# Editing a minibinder against a Bacteroidota nucleotidyltransferase domain

The target is a polymerase beta nucleotidyltransferase domain-containing protein from Bacteroidota, and the sequence here may cover just one domain. Its binding site is a largely hydrophobic surface formed by strands, helices and neighboring loops.

Target sequence: MTDLSFPLQNLDIAKAFLFGSSTKGTGRDFDILFISDDFEGVSRIKRAEKVKLNFLTENIDPICISEREFDRLTKQNSLFLSKILKSAILIYERQSS

Starting minibinder, 63 residues in three helices: MSEREKRIKKMSLQELMNKAEIISSMIKNLEKEGAKKYAKLIKFLKSILKMLMKAIKEKEAQQ

Computed backbone of the complex, before any changes:
Amino acid sequence: MTDLSFPLQNLDIAKAFLFGSSTKGTGRDFDILFISDDFEGVSRIKRAEKVKLNFLTENIDPICISEREFDRLTKQNSLFLSKILKSAILIYERQSS
Amino acid sequence: MSEREKRIKKMSLQELMNKAEIISSMIKNLEKEGAKKYAKLIKFLKSILKMLMKAIKEKEAQQ
Repeated sequence: MTDLSFPLQNLDIAKAFLFGSSTKGTGRDFDILFISDDFEGVSRIKRAEKVKLNFLTENIDPICISEREFDRLTKQNSLFLSKILKSAILIYERQSS
Repeated sequence: MSEREKRIKKMSLQELMNKAEIISSMIKNLEKEGAKKYAKLIKFLKSILKMLMKAIKEKEAQQ
């Protein structure tokens, strides 16, 4: 059974970074990197859909990775991640409580 | 009814409050980084926050 409810399920964000041209205040869409354990085992397209539905907008252009993927790419000094983070601004980090 | 309004109606009070907290934190952090530089994004996030806060108040009034 195709579960269409996944994009509407709650999304717990660990971190979010503003990056790319969005840091220059141009364009219609905002480039945001979202990091969440809720992305584990989820296709890239469905991850983006979940973000847009949870934040009630089509105007975010998200890159969505799991915490595990973020840690791995960081430890490996991934060119993909380092390019994103070069000018990125941490705009949200989940507080432990 | 818009798609946005349909999504808001399906969200629980706790989900709405959680998303409002995340958006508020994003706004605060962007203001610290440069309120003038990020004014367009801040205005956009404030419009989302306004929708979330309205929905929260409506759900609280119905309890």

At the outset, the binder's first helix rests against target L53 and L56. The second crosses target F55, Y92, I91 and I89, while the third covers target L18, F30 and T57.

The structures and outcomes are computed rather than measured, so read every effect on binding as a prediction. Each design applies script-chosen edits to the best binder so far, called the current lead, and is compared with it.

## Design 1

I8->L/S25->D/L41->D/F44->R ranks far lower than the starting binder and is dropped. No reliable pose emerges. Originally, binder I8 touches target L56 and binder S25 touches target Y92, while binder L41 and F44 share target F30. Putting charges against these nonpolar surfaces is probably costly, though no single edit can be blamed.

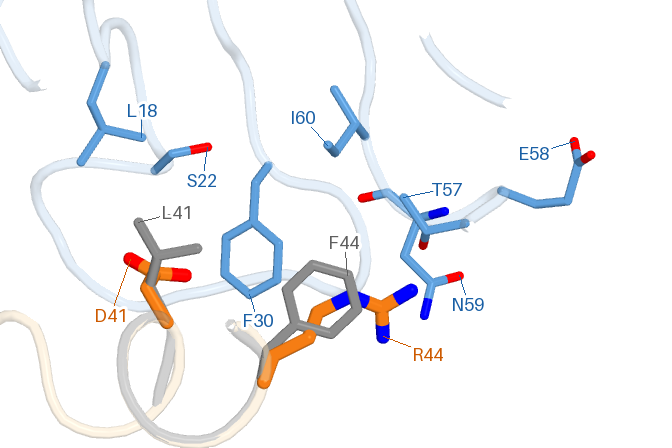
F44->R and L41->D overlaid on the earlier pose near target L18, F30 and T57, with old side chains gray, new ones orange and target residues blue. These views use one predicted model apiece and draw its polar contacts as dashes; the discussion ignores those that don't recur across predictions.

## Design 2

L30->R is predicted to diminish binding sharply, so leucine stays. It sits against target I91, whereas the arginine variant cannot be placed with confidence. A long, charged side chain is likely a poor partner for that isoleucine.

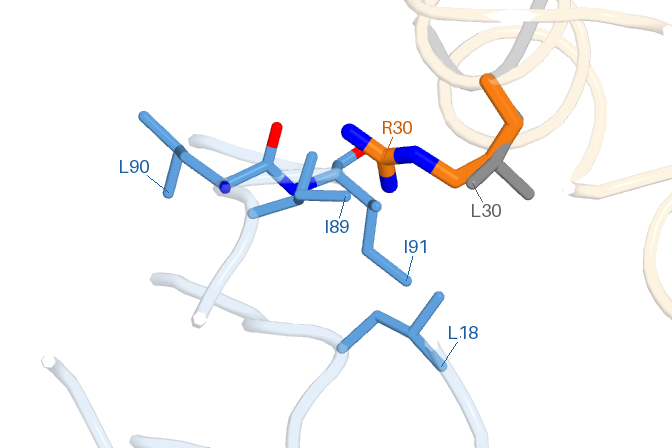
L30->R overlaid on the earlier pose, beside target L18, I89 and I91.

## Design 3

E33->P/Y38->R/K40->Y/L52->F underperforms badly in silico and is discarded. In the current lead, binder E33 meets target I89, and binder Y38 lies across target L18, T23 and I89. The variant has no dependable pose. Proline may disturb the second helix and arginine may replace the aromatic ring poorly, but the effects cannot be separated.

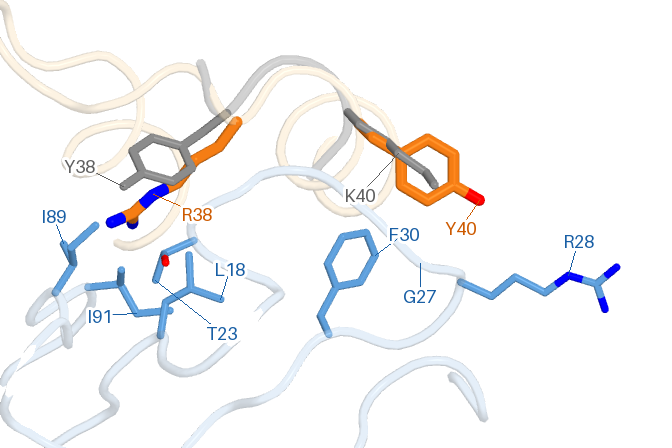
Y38->R and K40->Y superimposed on the earlier pose, with target L18, T23, F30 and I89.

## Design 4

L52->I leaves the ranking about the same, and the current lead is retained. Both side chains rest on target L56. They match in size and hydrophobicity, so this contact appears to tolerate a shift in branching.

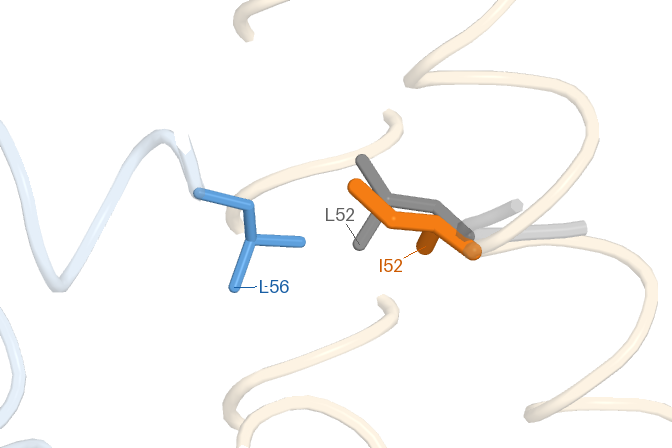
L52->I next to target L56.

## Design 5

F44->Y ranks lower and is not kept. Tyrosine still touches target F30 and N59 and adds hydrogen bonds to the backbone of target E58 and N59. However, both it and binder I48 lose target T57. Binder K19 also loses target F55, while binder M11 gains target L56. The new bonds may not repay the disturbed packing and the cost of stripping water from a hydroxyl.

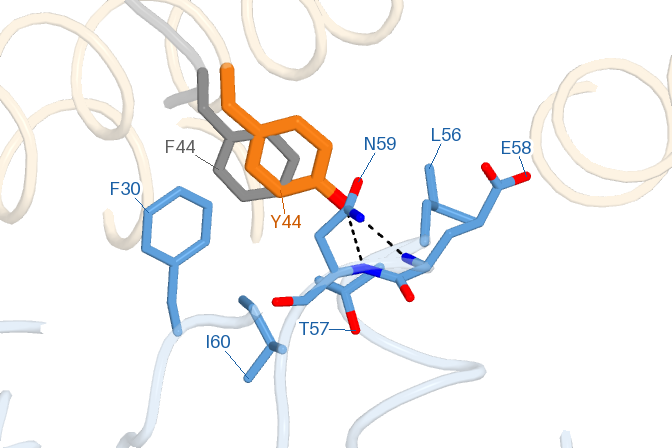
F44->Y among target F30, T57, E58 and N59.

## Design 6

With N29->M, the binder ranks far lower, so asparagine remains. It lies against target I91 and hydrogen bonds to that residue's backbone. Methionine has no amide to reproduce the bond, a plausible cause, although the variant's placement is too uncertain to confirm it.

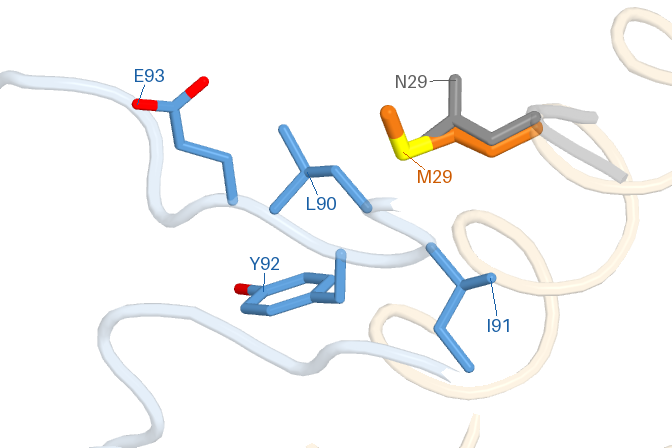
N29->M alongside target L90, I91 and Y92.

## Design 7

E15->D/E33->L/Y38->S/L41->V is predicted to diminish binding greatly and is set aside. Binder D15, L33 and V41 keep their predecessors' partners, but the small S38 gives up target L18, T23 and I89. Binder R4 also releases target L56. Losing the tyrosine's broad surface is a reasonable suspect, though it is not tested alone.

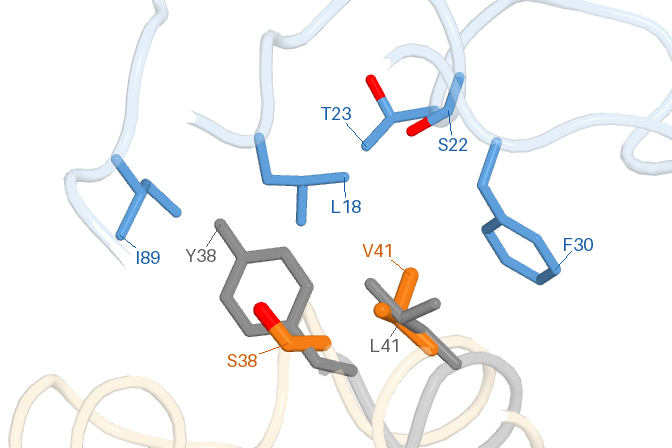
L41->V and Y38->S facing target L18, T23, F30 and I89.

## Design 8

L30->F underperforms severely in silico, leaving the current lead in place. Where leucine fits against target I91, phenylalanine yields no trustworthy pose. Since it is nonpolar yet fares as poorly as arginine, size or shape may be the constraint here.

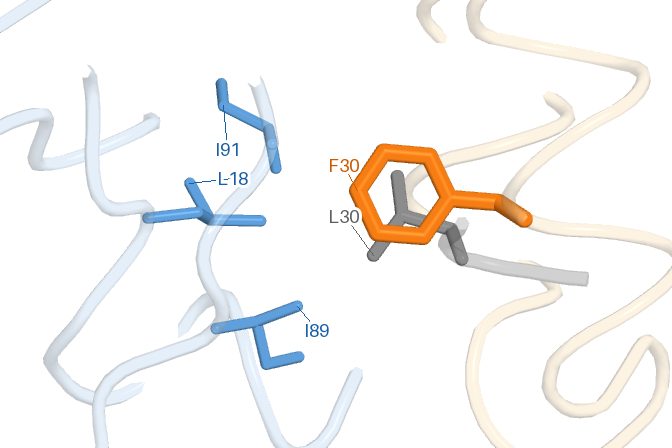
L30->F near target L18, I89 and I91.

## Design 9

F44->M is predicted to boost binding, and this design becomes the current lead. Methionine keeps target F30 and N59 and lets go of target T57, while binder I48 gains target L56. Tyrosine also loses target T57, so that contact alone cannot explain the ranking. A flexible, nonpolar chain may simply settle here more easily than either ring.

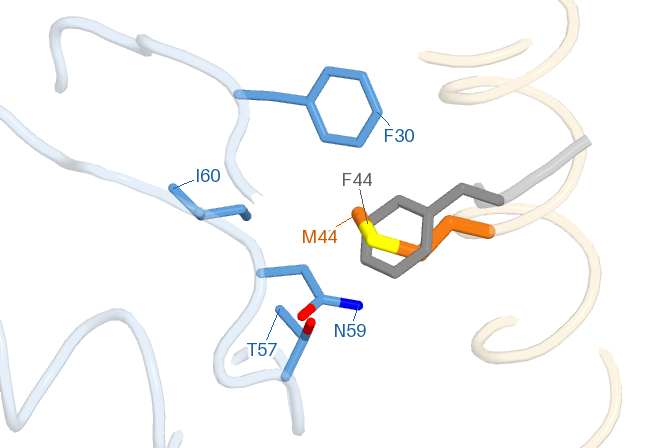
F44->M beside target F30, T57 and N59.

## Design 10

I22->M/M26->L/E33->F/K37->S ranks far below the current lead and is abandoned. Beforehand, binder I22 nestles among target I13, F55 and Y92, and binder M26 covers target I91 and Y92. Afterward, no convincing pose is found. Those two replacements stay hydrophobic, so shape may matter, but the new ring at binder position 33, facing target I89, could also contribute.

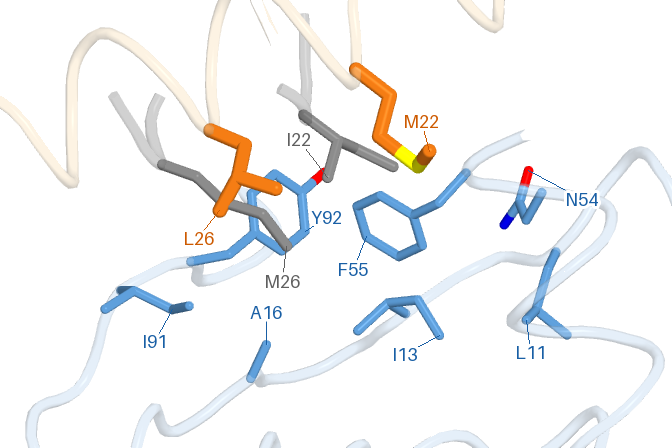
I22->M and M26->L with target I13, F55, I91 and Y92.

## Design 11

R4->W/E15->Q/I22->N/K40->L is predicted to diminish binding substantially, and none of it carries forward. The variant lacks a reliable pose. Its edits remove binder R4, which hydrogen bonds to the backbone of target L56, and put a polar amide where binder I22 meets target I13, F55 and Y92. Either change could be expensive.

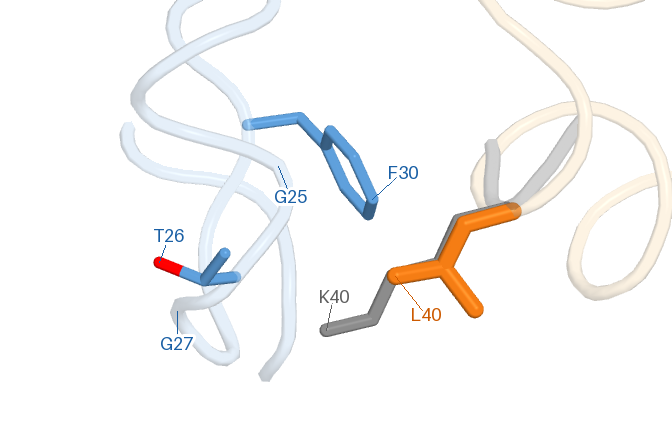
K40->L overlaid on the earlier pose, near target G27 and F30.

## Design 12

L30->Y ranks much lower, and leucine again stays. Its contact with target I91 gives way to an uncertain pose. Arginine, phenylalanine and tyrosine differ chemically but are all larger than leucine, which suggests limited room at this position.

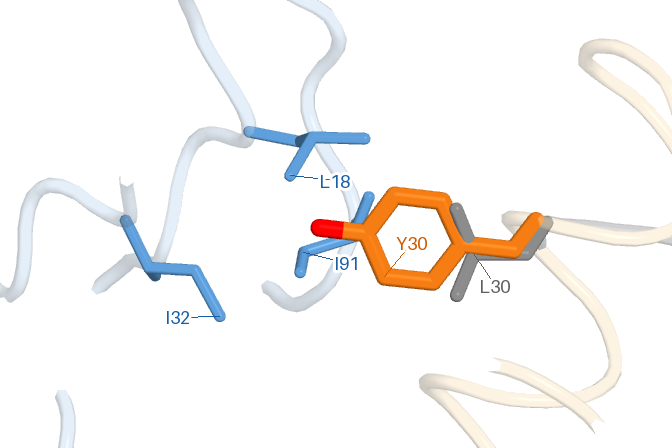
L30->Y superimposed on the earlier pose, with target L18, I32 and I91.

## Design 13

M11->F/E15->F/M26->W/L41->V underperforms by a wide margin in silico and is rejected. Tryptophan may crowd the spot where binder M26 meets target I91 and Y92, while valine shortens the side chain facing target L18 and F30. Without a credible pose, both explanations remain tentative.

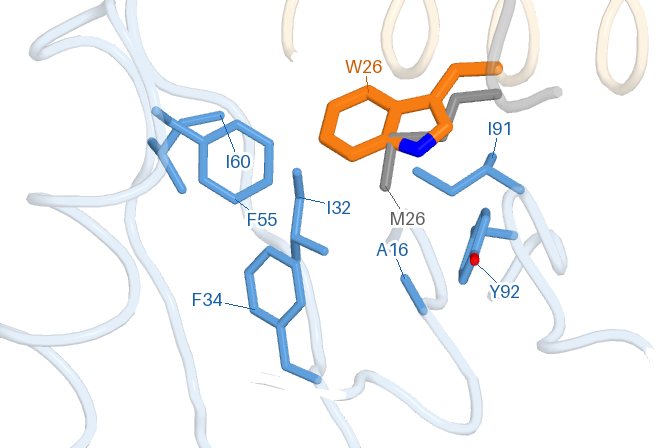
M26->W amid target F34, F55, I91 and Y92.

## Design 14

I23->L/S25->V/M26->L/K37->Y ranks far lower, so the current lead stands. The binder docks differently: its positions 25 and 26 leave target Y92 for target F30, and its position 23 loses target F55. Binder Y37 hydrogen bonds to the backbone of target P7 and N54. These new contacts apparently cannot make up for the second helix's original fit.

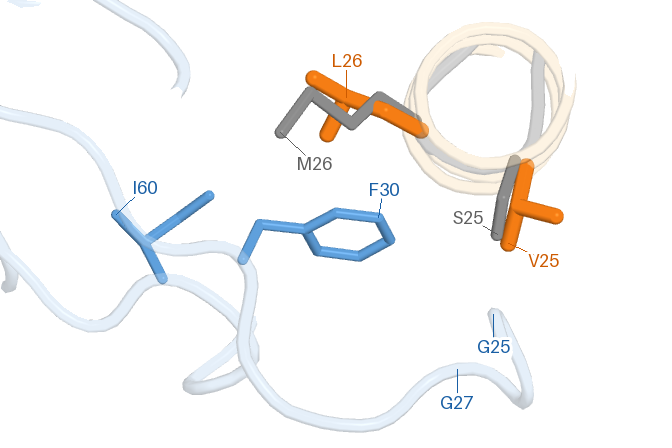
M26->L and S25->V near target G27 and F30, with the old binder overlaid on the new pose.

## Design 15

R7->E/M11->Q/Y38->Q/I48->V is predicted to diminish binding steeply and is not adopted. The pose changes here too. Binder position 7 loses target L53 and L56, position 38 moves from target L18 and I89 to target E58, and position 48 trades target L56 and T57 for target I91. Reduced nonpolar contact in several places may undermine the original arrangement.

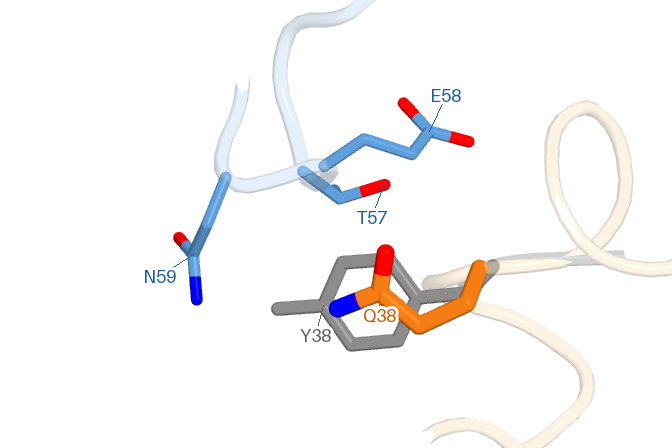
Y38->Q by target T57, E58 and N59, with the old binder overlaid on the new pose.

## Design 16

K37->S ranks about level with the current lead, which is kept. Lysine has no consistent partner here, and serine only grazes target T23. Binder E15 shifts from target Q9 to N10, and binder K19 loses target F55, with little net effect. This points toward the other edits as the trouble in design 10.

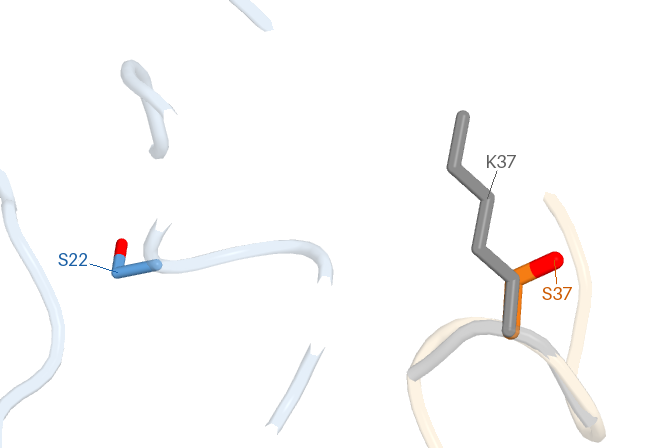
K37->S close to target S22.

## Design 17

E3->R outperforms the current lead in silico and takes its place. Glutamate makes no lasting contact, whereas arginine forms a salt bridge with target E58. Reversing the charge near an acidic residue probably explains the gain. Binder K19 also swaps its hydrogen bond to target N54 for one to the backbone of target L11.

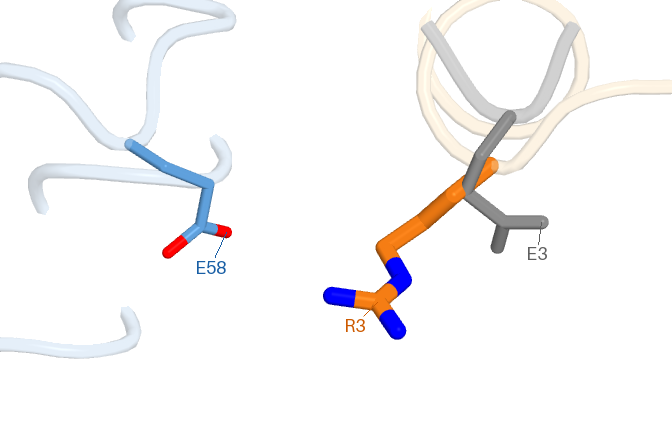
E3->R with target E58.

## Design 18

E15->G/N18->F/I22->V/I48->L ranks far lower and is dropped. Binder F18 gains packing against target N10 and L11, but binder G15 loses a hydrogen bond to the backbone of target N10. Binder V22 no longer reaches target I13, and position 48 shifts from target T57 to L56, which binder L52 loses. Thinner packing and glycine's tendency to loosen helices may both contribute.

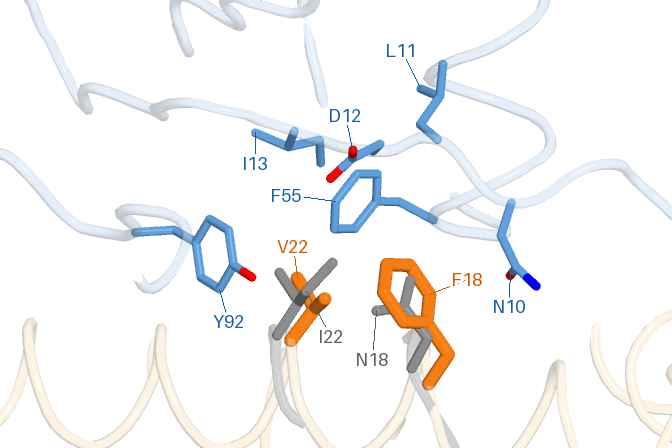
I22->V and N18->F among target N10, L11, I13, F55 and Y92.

## Design 19

R7->I/E15->M/K19->M/L41->M is predicted to boost binding and becomes the current lead. Binder I7 keeps target L53 and L56 while exchanging target L8 for L4. Binder M15 spreads over target L8, Q9 and N10, binder M19 retains target N54 and F55, and binder M41 reaches target I32 as well as L18 and F30.

Binder positions 7, 15 and 19 surrender hydrogen bonds to the target backbone, but binder R3 and K10 gain such bonds at target T2 and L4, respectively. Broader nonpolar contact and a hold on the target's N-terminus may explain the gain, which belongs to the edits as a group.

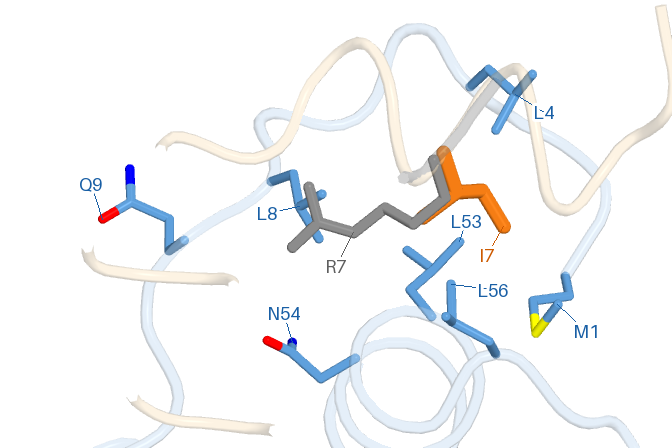
R7->I surrounded by target L4, L8, L53 and L56.

## The final binder

Design 19 is the best overall and ranks far higher than the start. It carries E3->R/R7->I/E15->M/K19->M/L41->M/F44->M, and its interface is predicted with confidence.

Final sequence: MSRREKIIKKMSLQMLMNMAEIISSMIKNLEKEGAKKYAKMIKMLKSILKMLMKAIKEKEAQQ

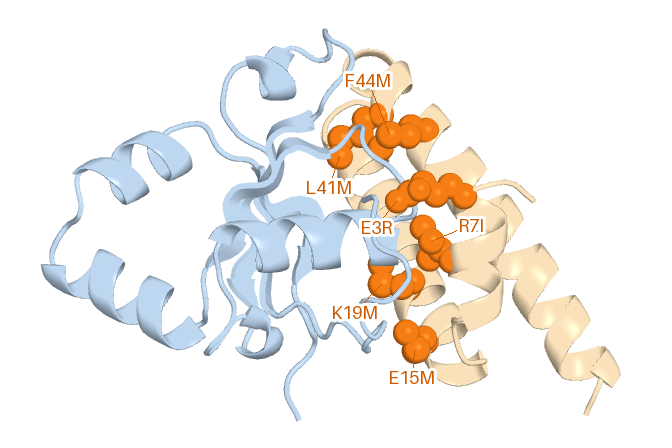
The final complex, with the target pale blue, the binder pale orange and side chains that differ from the start as orange spheres.

## What this target wants from a binder

The predictions favor a closely fitted hydrophobic face. On the binder's second helix, I22, I23, M26 and L30 cover target F55, I91 and Y92, with binder N29 supplying a hydrogen bond to the target backbone. Single edits give the clearest support for leucine at 30 and asparagine at 29.

On the third helix, methionine at 44 is preferred to phenylalanine or tyrosine against target F30. The best model also places binder Y38 and M41 over target L18, and aliphatic residues at binder positions 48 and 52 against target L56. Either leucine or isoleucine serves at 52.

Near the binder's N-terminus, arginine is favored over glutamate at 3, although its final partners are target M1 and T2 rather than E58. Binder R4 holds the backbone of target L56. Nonpolar residues at binder positions 7, 15 and 19 are supported only in combination with binder M41.

The predictions argue against enlarging binder position 30, replacing the amide at 29 with methionine, or adding a hydroxyl to the ring at 44. Less directly, the combined edits warn against charges at 41 and 44, losing the ring at 38, and reshaping 22 or 26. Added hydrophobicity appears to help only where the side chain fits.